Our target is a DUF6894 domain-containing protein from Bradyrhizobium, or possibly one domain of it: MTRYSFKISNGGDFSDSEELPNDQEAWHQALRTVRDIESTLNPNGGDWSLVVHREGDPLYRIDVRAQKLN

Our starting binder is a nanobody: QVQLQESGGGLEQAGDSLRLSCAASGLTLSKYNMGWFRQAPGKEREFVAYITASGGLTYYTNSVKGRFTISRDNAKNTVYLQMNSLKPEDTAVYYCARQPYVDFQTLTFSPEYWGQGTQVTVSS

A model of the two together, with the target as the first chain:
Amino acid sequence: MTRYSFKISNGGDFSDSEELPNDQEAWHQALRTVRDIESTLNPNGGDWSLVVHREGDPLYRIDVRAQKLN
Amino acid sequence: QVQLQESGGGLEQAGDSLRLSCAASGLTLSKYNMGWFRQAPGKEREFVAYITASGGLTYYTNSVKGRFTISRDNAKNTVYLQMNSLKPEDTAVYYCARQPYVDFQTLTFSPEYWGQGTQVTVSS
Repeated sequence: MTRYSFKISNGGDFSDSEELPNDQEAWHQALRTVRDIESTLNPNGGDWSLVVHREGDPLYRIDVRAQKLN
Repeated sequence: QVQLQESGGGLEQAGDSLRLSCAASGLTLSKYNMGWFRQAPGKEREFVAYITASGGLTYYTNSVKGRFTISRDNAKNTVYLQMNSLKPEDTAVYYCARQPYVDFQTLTFSPEYWGQGTQVTVSS
């Protein structure tokens, strides 16, 4: 088991840490977390990122941008 | 009609621990992001804790960080708030809330609706 942290970039203190067996499981958890948050995104859109660290080192980043164009 | 049922409130002394539960009828809670809010006498309802549907992210208001833990149990269709090291300032009605919309620019949470609440009272 390895410790991973999941943090929202530009989101203040949004973070959680979890013990997961490997990087592949950490990637799957990151994808689920982004999907969960997208279901309640502010209706005016926004930009945010989820950053995953493995034992304190950066591992993954998912960037999300939602814009209302008119 | 969806209803949220909070339970587990009570009278405690400072330093005690208490666990609140939130169950729903008419929906599967594991599909929703969930939160806890509280309202002290004479004050506005305030955000306490948030958890995503998959449980991959939690967030807490600063006054409860390190003391309170939000969690979920999909097998029991229940969301919990574990409250440790209780303080008199934690005295409030605690509300479970479904699907708070999140604004990351303002760090605000706006739930679709919440339950009837459960009273927590902490004496010094």

We number residues sequentially along each chain, not by an antibody scheme. Every structure and binding outcome here is a computed prediction, not a measurement.

The site on the target combines a helical surface, including Q29, R32, T33, R35, D36, I37 and T40, with strand residues such as F6, I8, D16, E18 and W48 and loop residues such as D13, F14, L41 and N42. The starting nanobody has no reliable modelled pose. We compare each mutant with the best design so far, the current lead.

## Mutant 1: T58R and F104L

Together, T58R in CDR2 and F104L in CDR3 are predicted to improve binding greatly. A defined pose appears: R58 forms a salt bridge and a backbone hydrogen bond with the target's D16, while L104 nestles against the target's hydrophobic I8, F14, L41 and W48. Both pairings make chemical sense, but we cannot divide the credit. This mutant becomes the current lead.

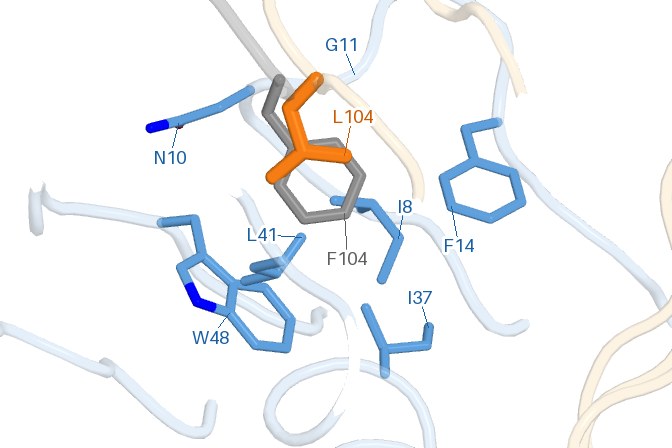
F104L beside target I8, F14, L41 and W48, with the old side chain gray, the new one orange and target residues blue. These views use one predicted model apiece and draw its polar contacts as dashes; the description keeps to bonds found in a majority of the models.

## Mutant 2: L57F

L57F, in CDR2, outperforms the current lead in silico. Leucine touches the target's F14, D16 and T33; phenylalanine also reaches F6, I8 and S15, probably because its broad ring covers this largely nonpolar patch better. The binder's R58 adds a salt bridge to target E18. We carry F57 forward.

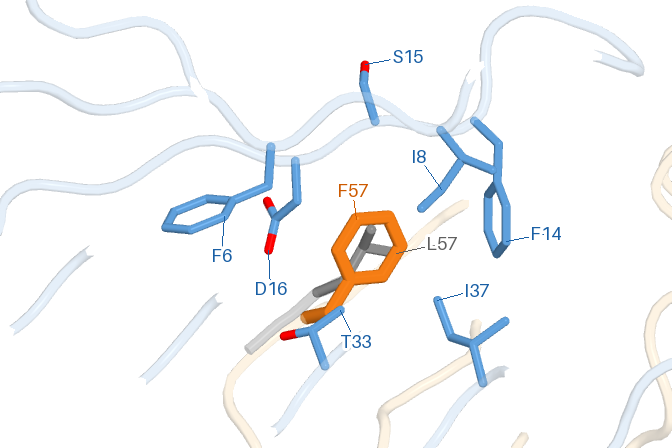
L57F with target F6, I8, F14, S15, D16 and T33.

## Mutant 3: G56H and L104H

Combining G56H in CDR2 with L104H is predicted to be very damaging. H56 rests against the target's Q29 and R32 but lacks glycine's backbone hydrogen bond to Q29. Of leucine's hydrophobic partners, H104 retains only W48. A polar ring may suit that cluster poorly, though either swap could be responsible. We keep neither.

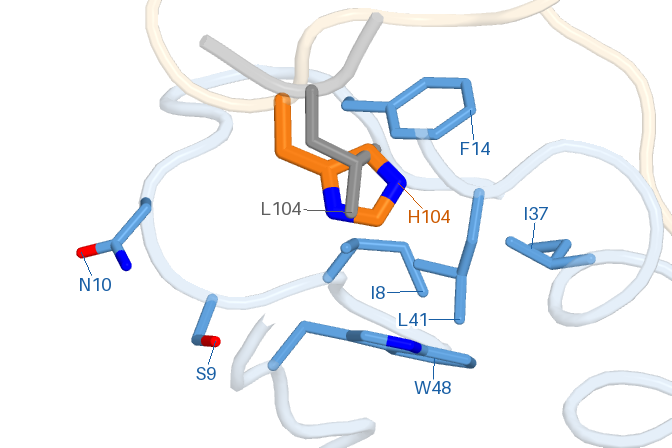
L104H with target I8, F14, L41 and W48.

## Mutant 4: A53R

A53R, in CDR2, is predicted to be tolerated, with no clear gain. Alanine only grazes the target's D36, whereas arginine forms a salt bridge with it. However, the binder's N33 stops lying against D36, which may offset the benefit. Alanine stays.

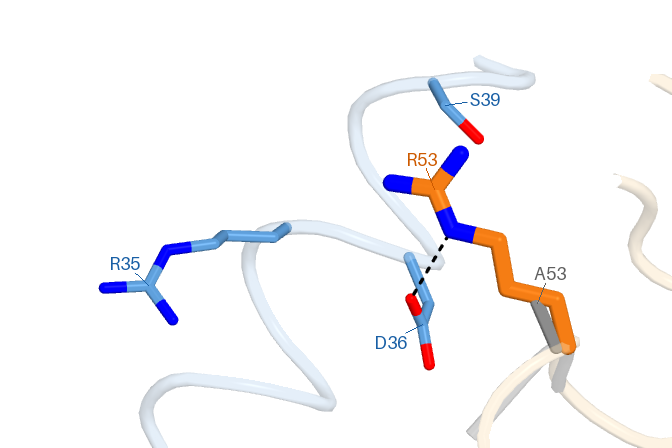
A53R near target R35, D36 and S39.

## Mutant 5: F57S

F57S is predicted to impair binding severely, and the pose becomes unreliable. Small, polar serine presumably cannot replace the ring's coverage of the target's F6, I8, F14 and T33. Across serine, leucine and phenylalanine, more nonpolar surface fares better here, so we retain F57.

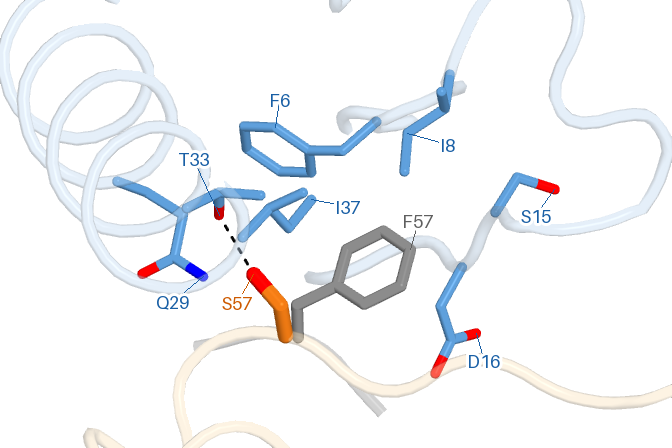
F57S with target F6, I8, S15, D16 and T33.

## Mutant 6: A53Y

A53Y underperforms in silico. Tyrosine goes well beyond alanine's light touch, leaning on the target's R35 and D36 and hydrogen bonding to R35. Nearby, the binder gains hydrogen bonds to D36 and T40, while its N33 and S54 lose packing against D36 and R32, respectively. These mixed changes do not clearly explain the decline. The current lead stands.

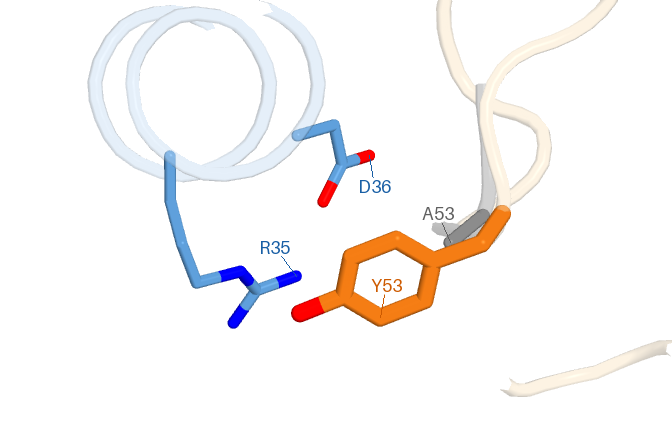
A53Y beside target R35 and D36.

## Mutant 7: T52F

With T52F in CDR2, the mutant underperforms badly in silico and has no dependable pose. Threonine sits against the target's D36, and a large ring may simply not fit so close to the helix. We keep threonine.

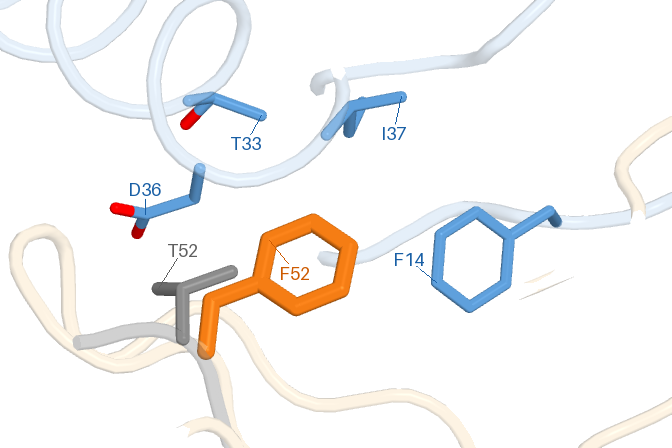
T52F among target F14, T33, D36 and I37.

## Mutant 8: G56E

G56E is predicted to be advantageous. Glutamate preserves glycine's backbone hydrogen bond to the target's Q29, lies against that residue and adds a salt bridge to R32. That charge pairing is the likely benefit, despite some lost packing elsewhere. The binder's F57 also trades target I8 for I37. This mutant is now the current lead.

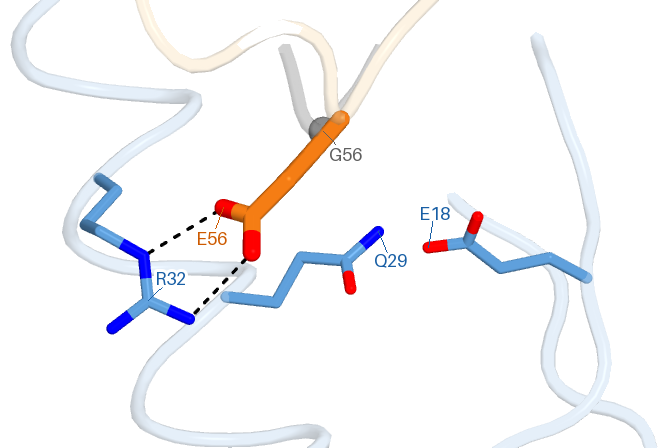
G56E with target E18, Q29 and R32.

## Mutant 9: Y59K

Y59K, in CDR2, is predicted to be highly damaging, leaving no trustworthy pose. Tyrosine hydrogen bonds to the target's D13 and lies across D13 and F14. Lysine could in principle pair with the aspartate, but apparently cannot stand in for the ring and its hydroxyl. Y59 remains.

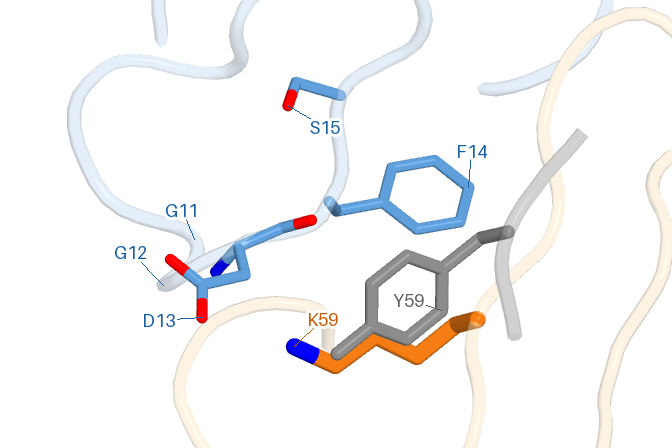
Y59K near target D13 and F14.

## Mutant 10: L104F

Restoring the original phenylalanine with L104F is predicted to impair binding. The ring still meets the target's I8, F14, L41 and W48, exchanging N10 for I37, while the binder's A53 loses a backbone hydrogen bond to D36. Leucine's shape may seat the nanobody better. We keep L104, now supported by a single swap.

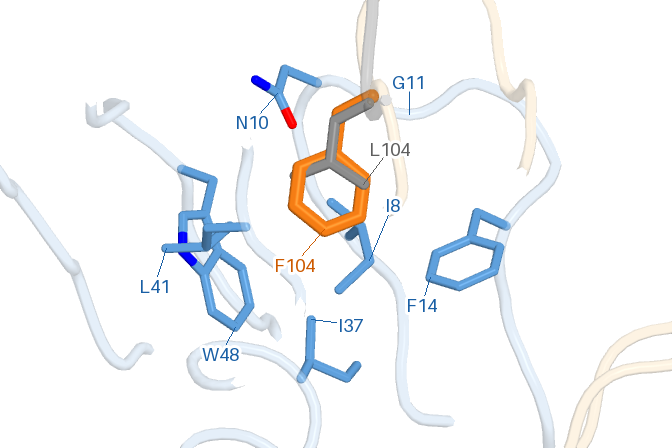
L104F with target I8, N10, F14, I37, L41 and W48.

## Mutant 11: A53R with E56 present

On the current lead, A53R is again predicted to be neutral. Arginine replaces alanine's backbone hydrogen bond to the target's D36 with a salt bridge, but brings its positive charge close to the target's R35. Attraction and repulsion may roughly cancel. We stay with alanine.

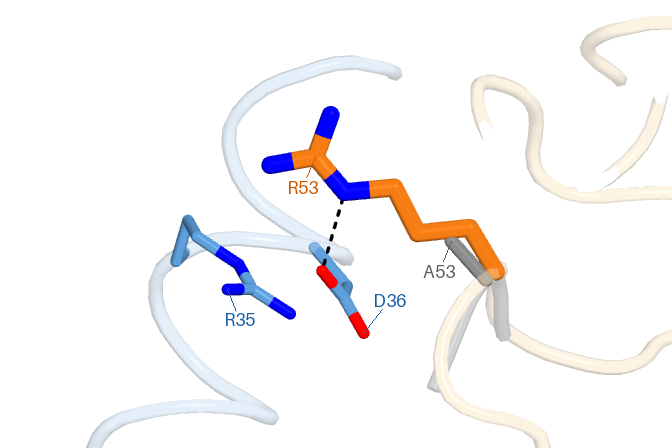
A53R beside target R35 and D36.

## Mutant 12: F109Y

F109Y, in CDR3, is predicted to impair binding sharply, and no convincing pose survives. Phenylalanine rests on the target's F14. Tyrosine adds just a hydroxyl, which may lack room or a polar partner there. F109 stays.

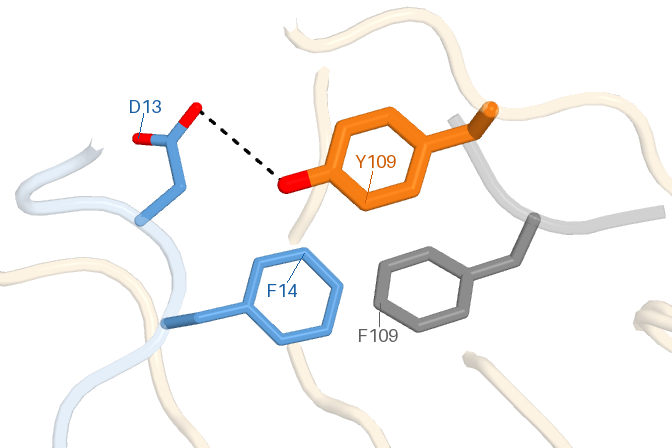
F109Y near target D13 and F14.

## Mutant 13: S54A

S54A, in CDR2, underperforms in silico by a wide margin. Serine hydrogen bonds to the target's D36 through both backbone and side chain; alanine keeps the backbone bond but has no hydroxyl. Neighboring hydrogen bonds rearrange, and the binder's N33 loses its bond to the D36 backbone. The hydroxyl seems to organize this network, so we retain it.

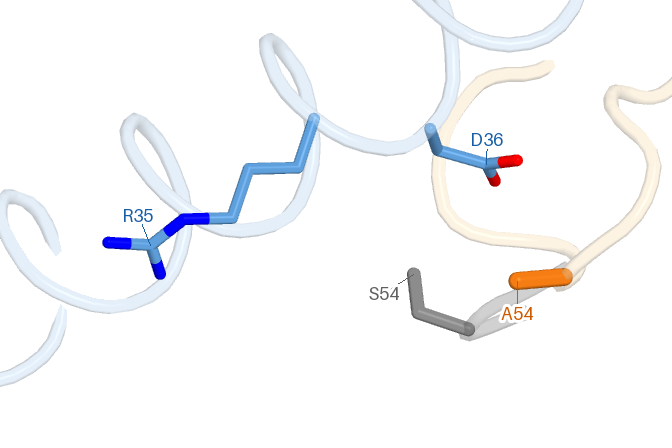
S54A beside target R35 and D36.

## Mutant 14: Y50I

Y50I, at the edge of CDR2, is predicted to be very damaging, with the pose left uncertain. Tyrosine contacts the target's F14, and shorter, branched isoleucine probably cannot reproduce that aromatic contact. The current lead is unchanged.

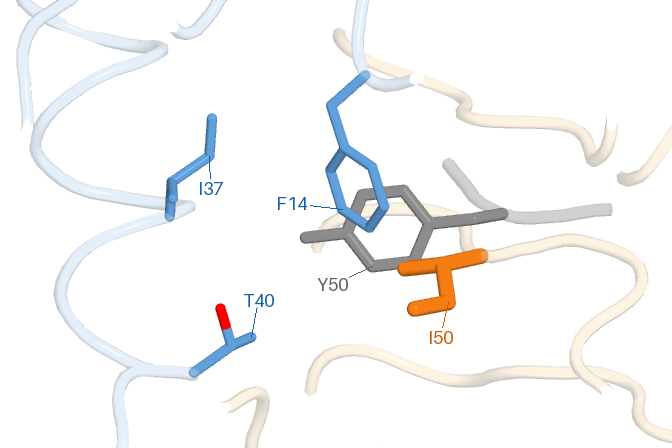
Y50I with target F14, I37 and T40.

## Mutant 15: S54D

For S54D, the prediction is heavily impaired binding and no settled pose. Like alanine, aspartate lacks the hydroxyl that bonds to the target's D36, and it would also place one negative charge against another. We keep serine.

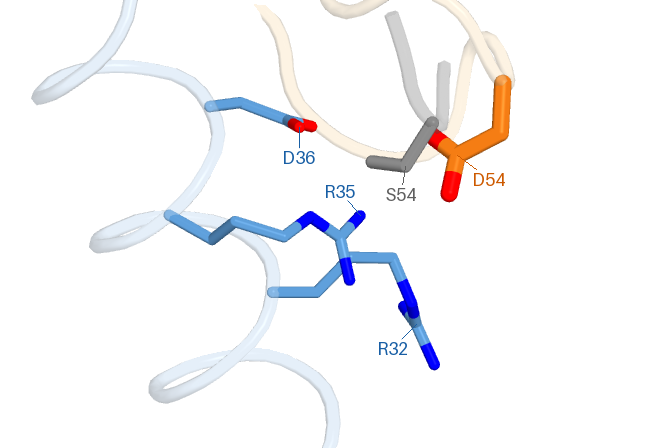
S54D near target R32, R35 and D36.

## Mutant 16: Y59R

Y59R greatly underperforms in silico and yields no credible pose. As with lysine, a positive charge seems a poor substitute for tyrosine's hydrogen bond to the target's D13 and its ring against F14. Tyrosine stays.

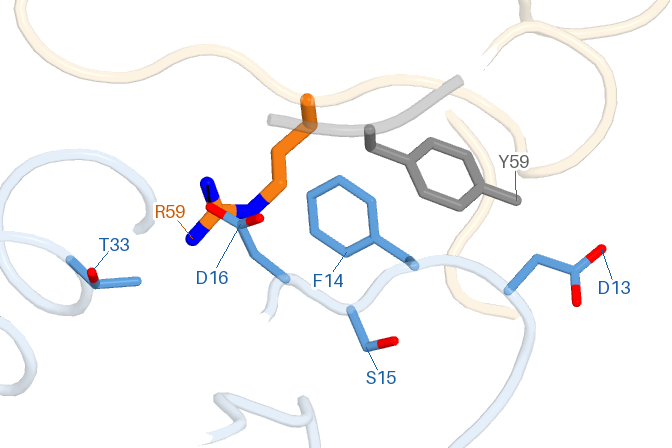
Y59R with target D13, F14, S15 and D16.

## The final design

Our best design is mutant 8, carrying G56E, L57F, T58R and F104L. It has a confidently modelled interface and far outperforms the starting nanobody in silico.

Its sequence is: QVQLQESGGGLEQAGDSLRLSCAASGLTLSKYNMGWFRQAPGKEREFVAYITASGEFRYYTNSVKGRFTISRDNAKNTVYLQMNSLKPEDTAVYYCARQPYVDLQTLTFSPEYWGQGTQVTVSS

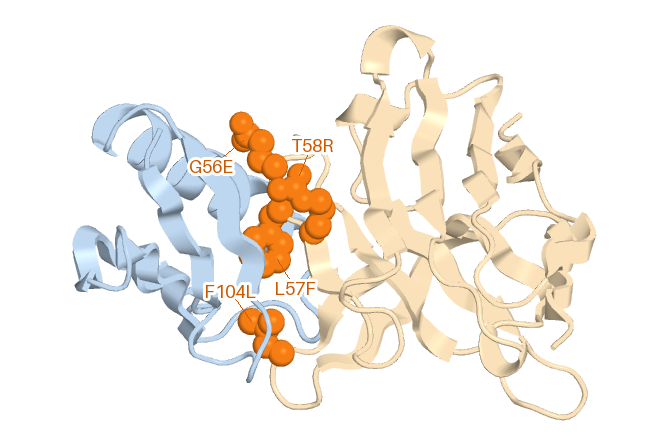
The final complex, with the target pale blue, the binder pale orange and side chains that differ from the start as orange spheres.

So what does this target want? The predictions favor nonpolar coverage around its F14: on the binder, an aromatic ring at 57, leucine rather than phenylalanine at 104, and the original Y50, Y59 and F109. Around that core, they favor matched charges, with binder E56 facing target R32 and binder R58 facing D16 and E18, although R58 is never tested alone. Binder K65 also pairs with target D13.

At the target's D36, the models prefer small binder residues: threonine at 52 and the serine hydroxyl at 54. Alanine suffices at 53, where arginine adds no clear benefit and tyrosine fares worse.

The predictions argue against a bulky ring at 52, alanine or an acid at 54, serine at 57, isoleucine at 50, a hydroxyl on F109, and trading Y59 for a positive charge. In these models, a new contact pays off only when it fits the interactions already around it.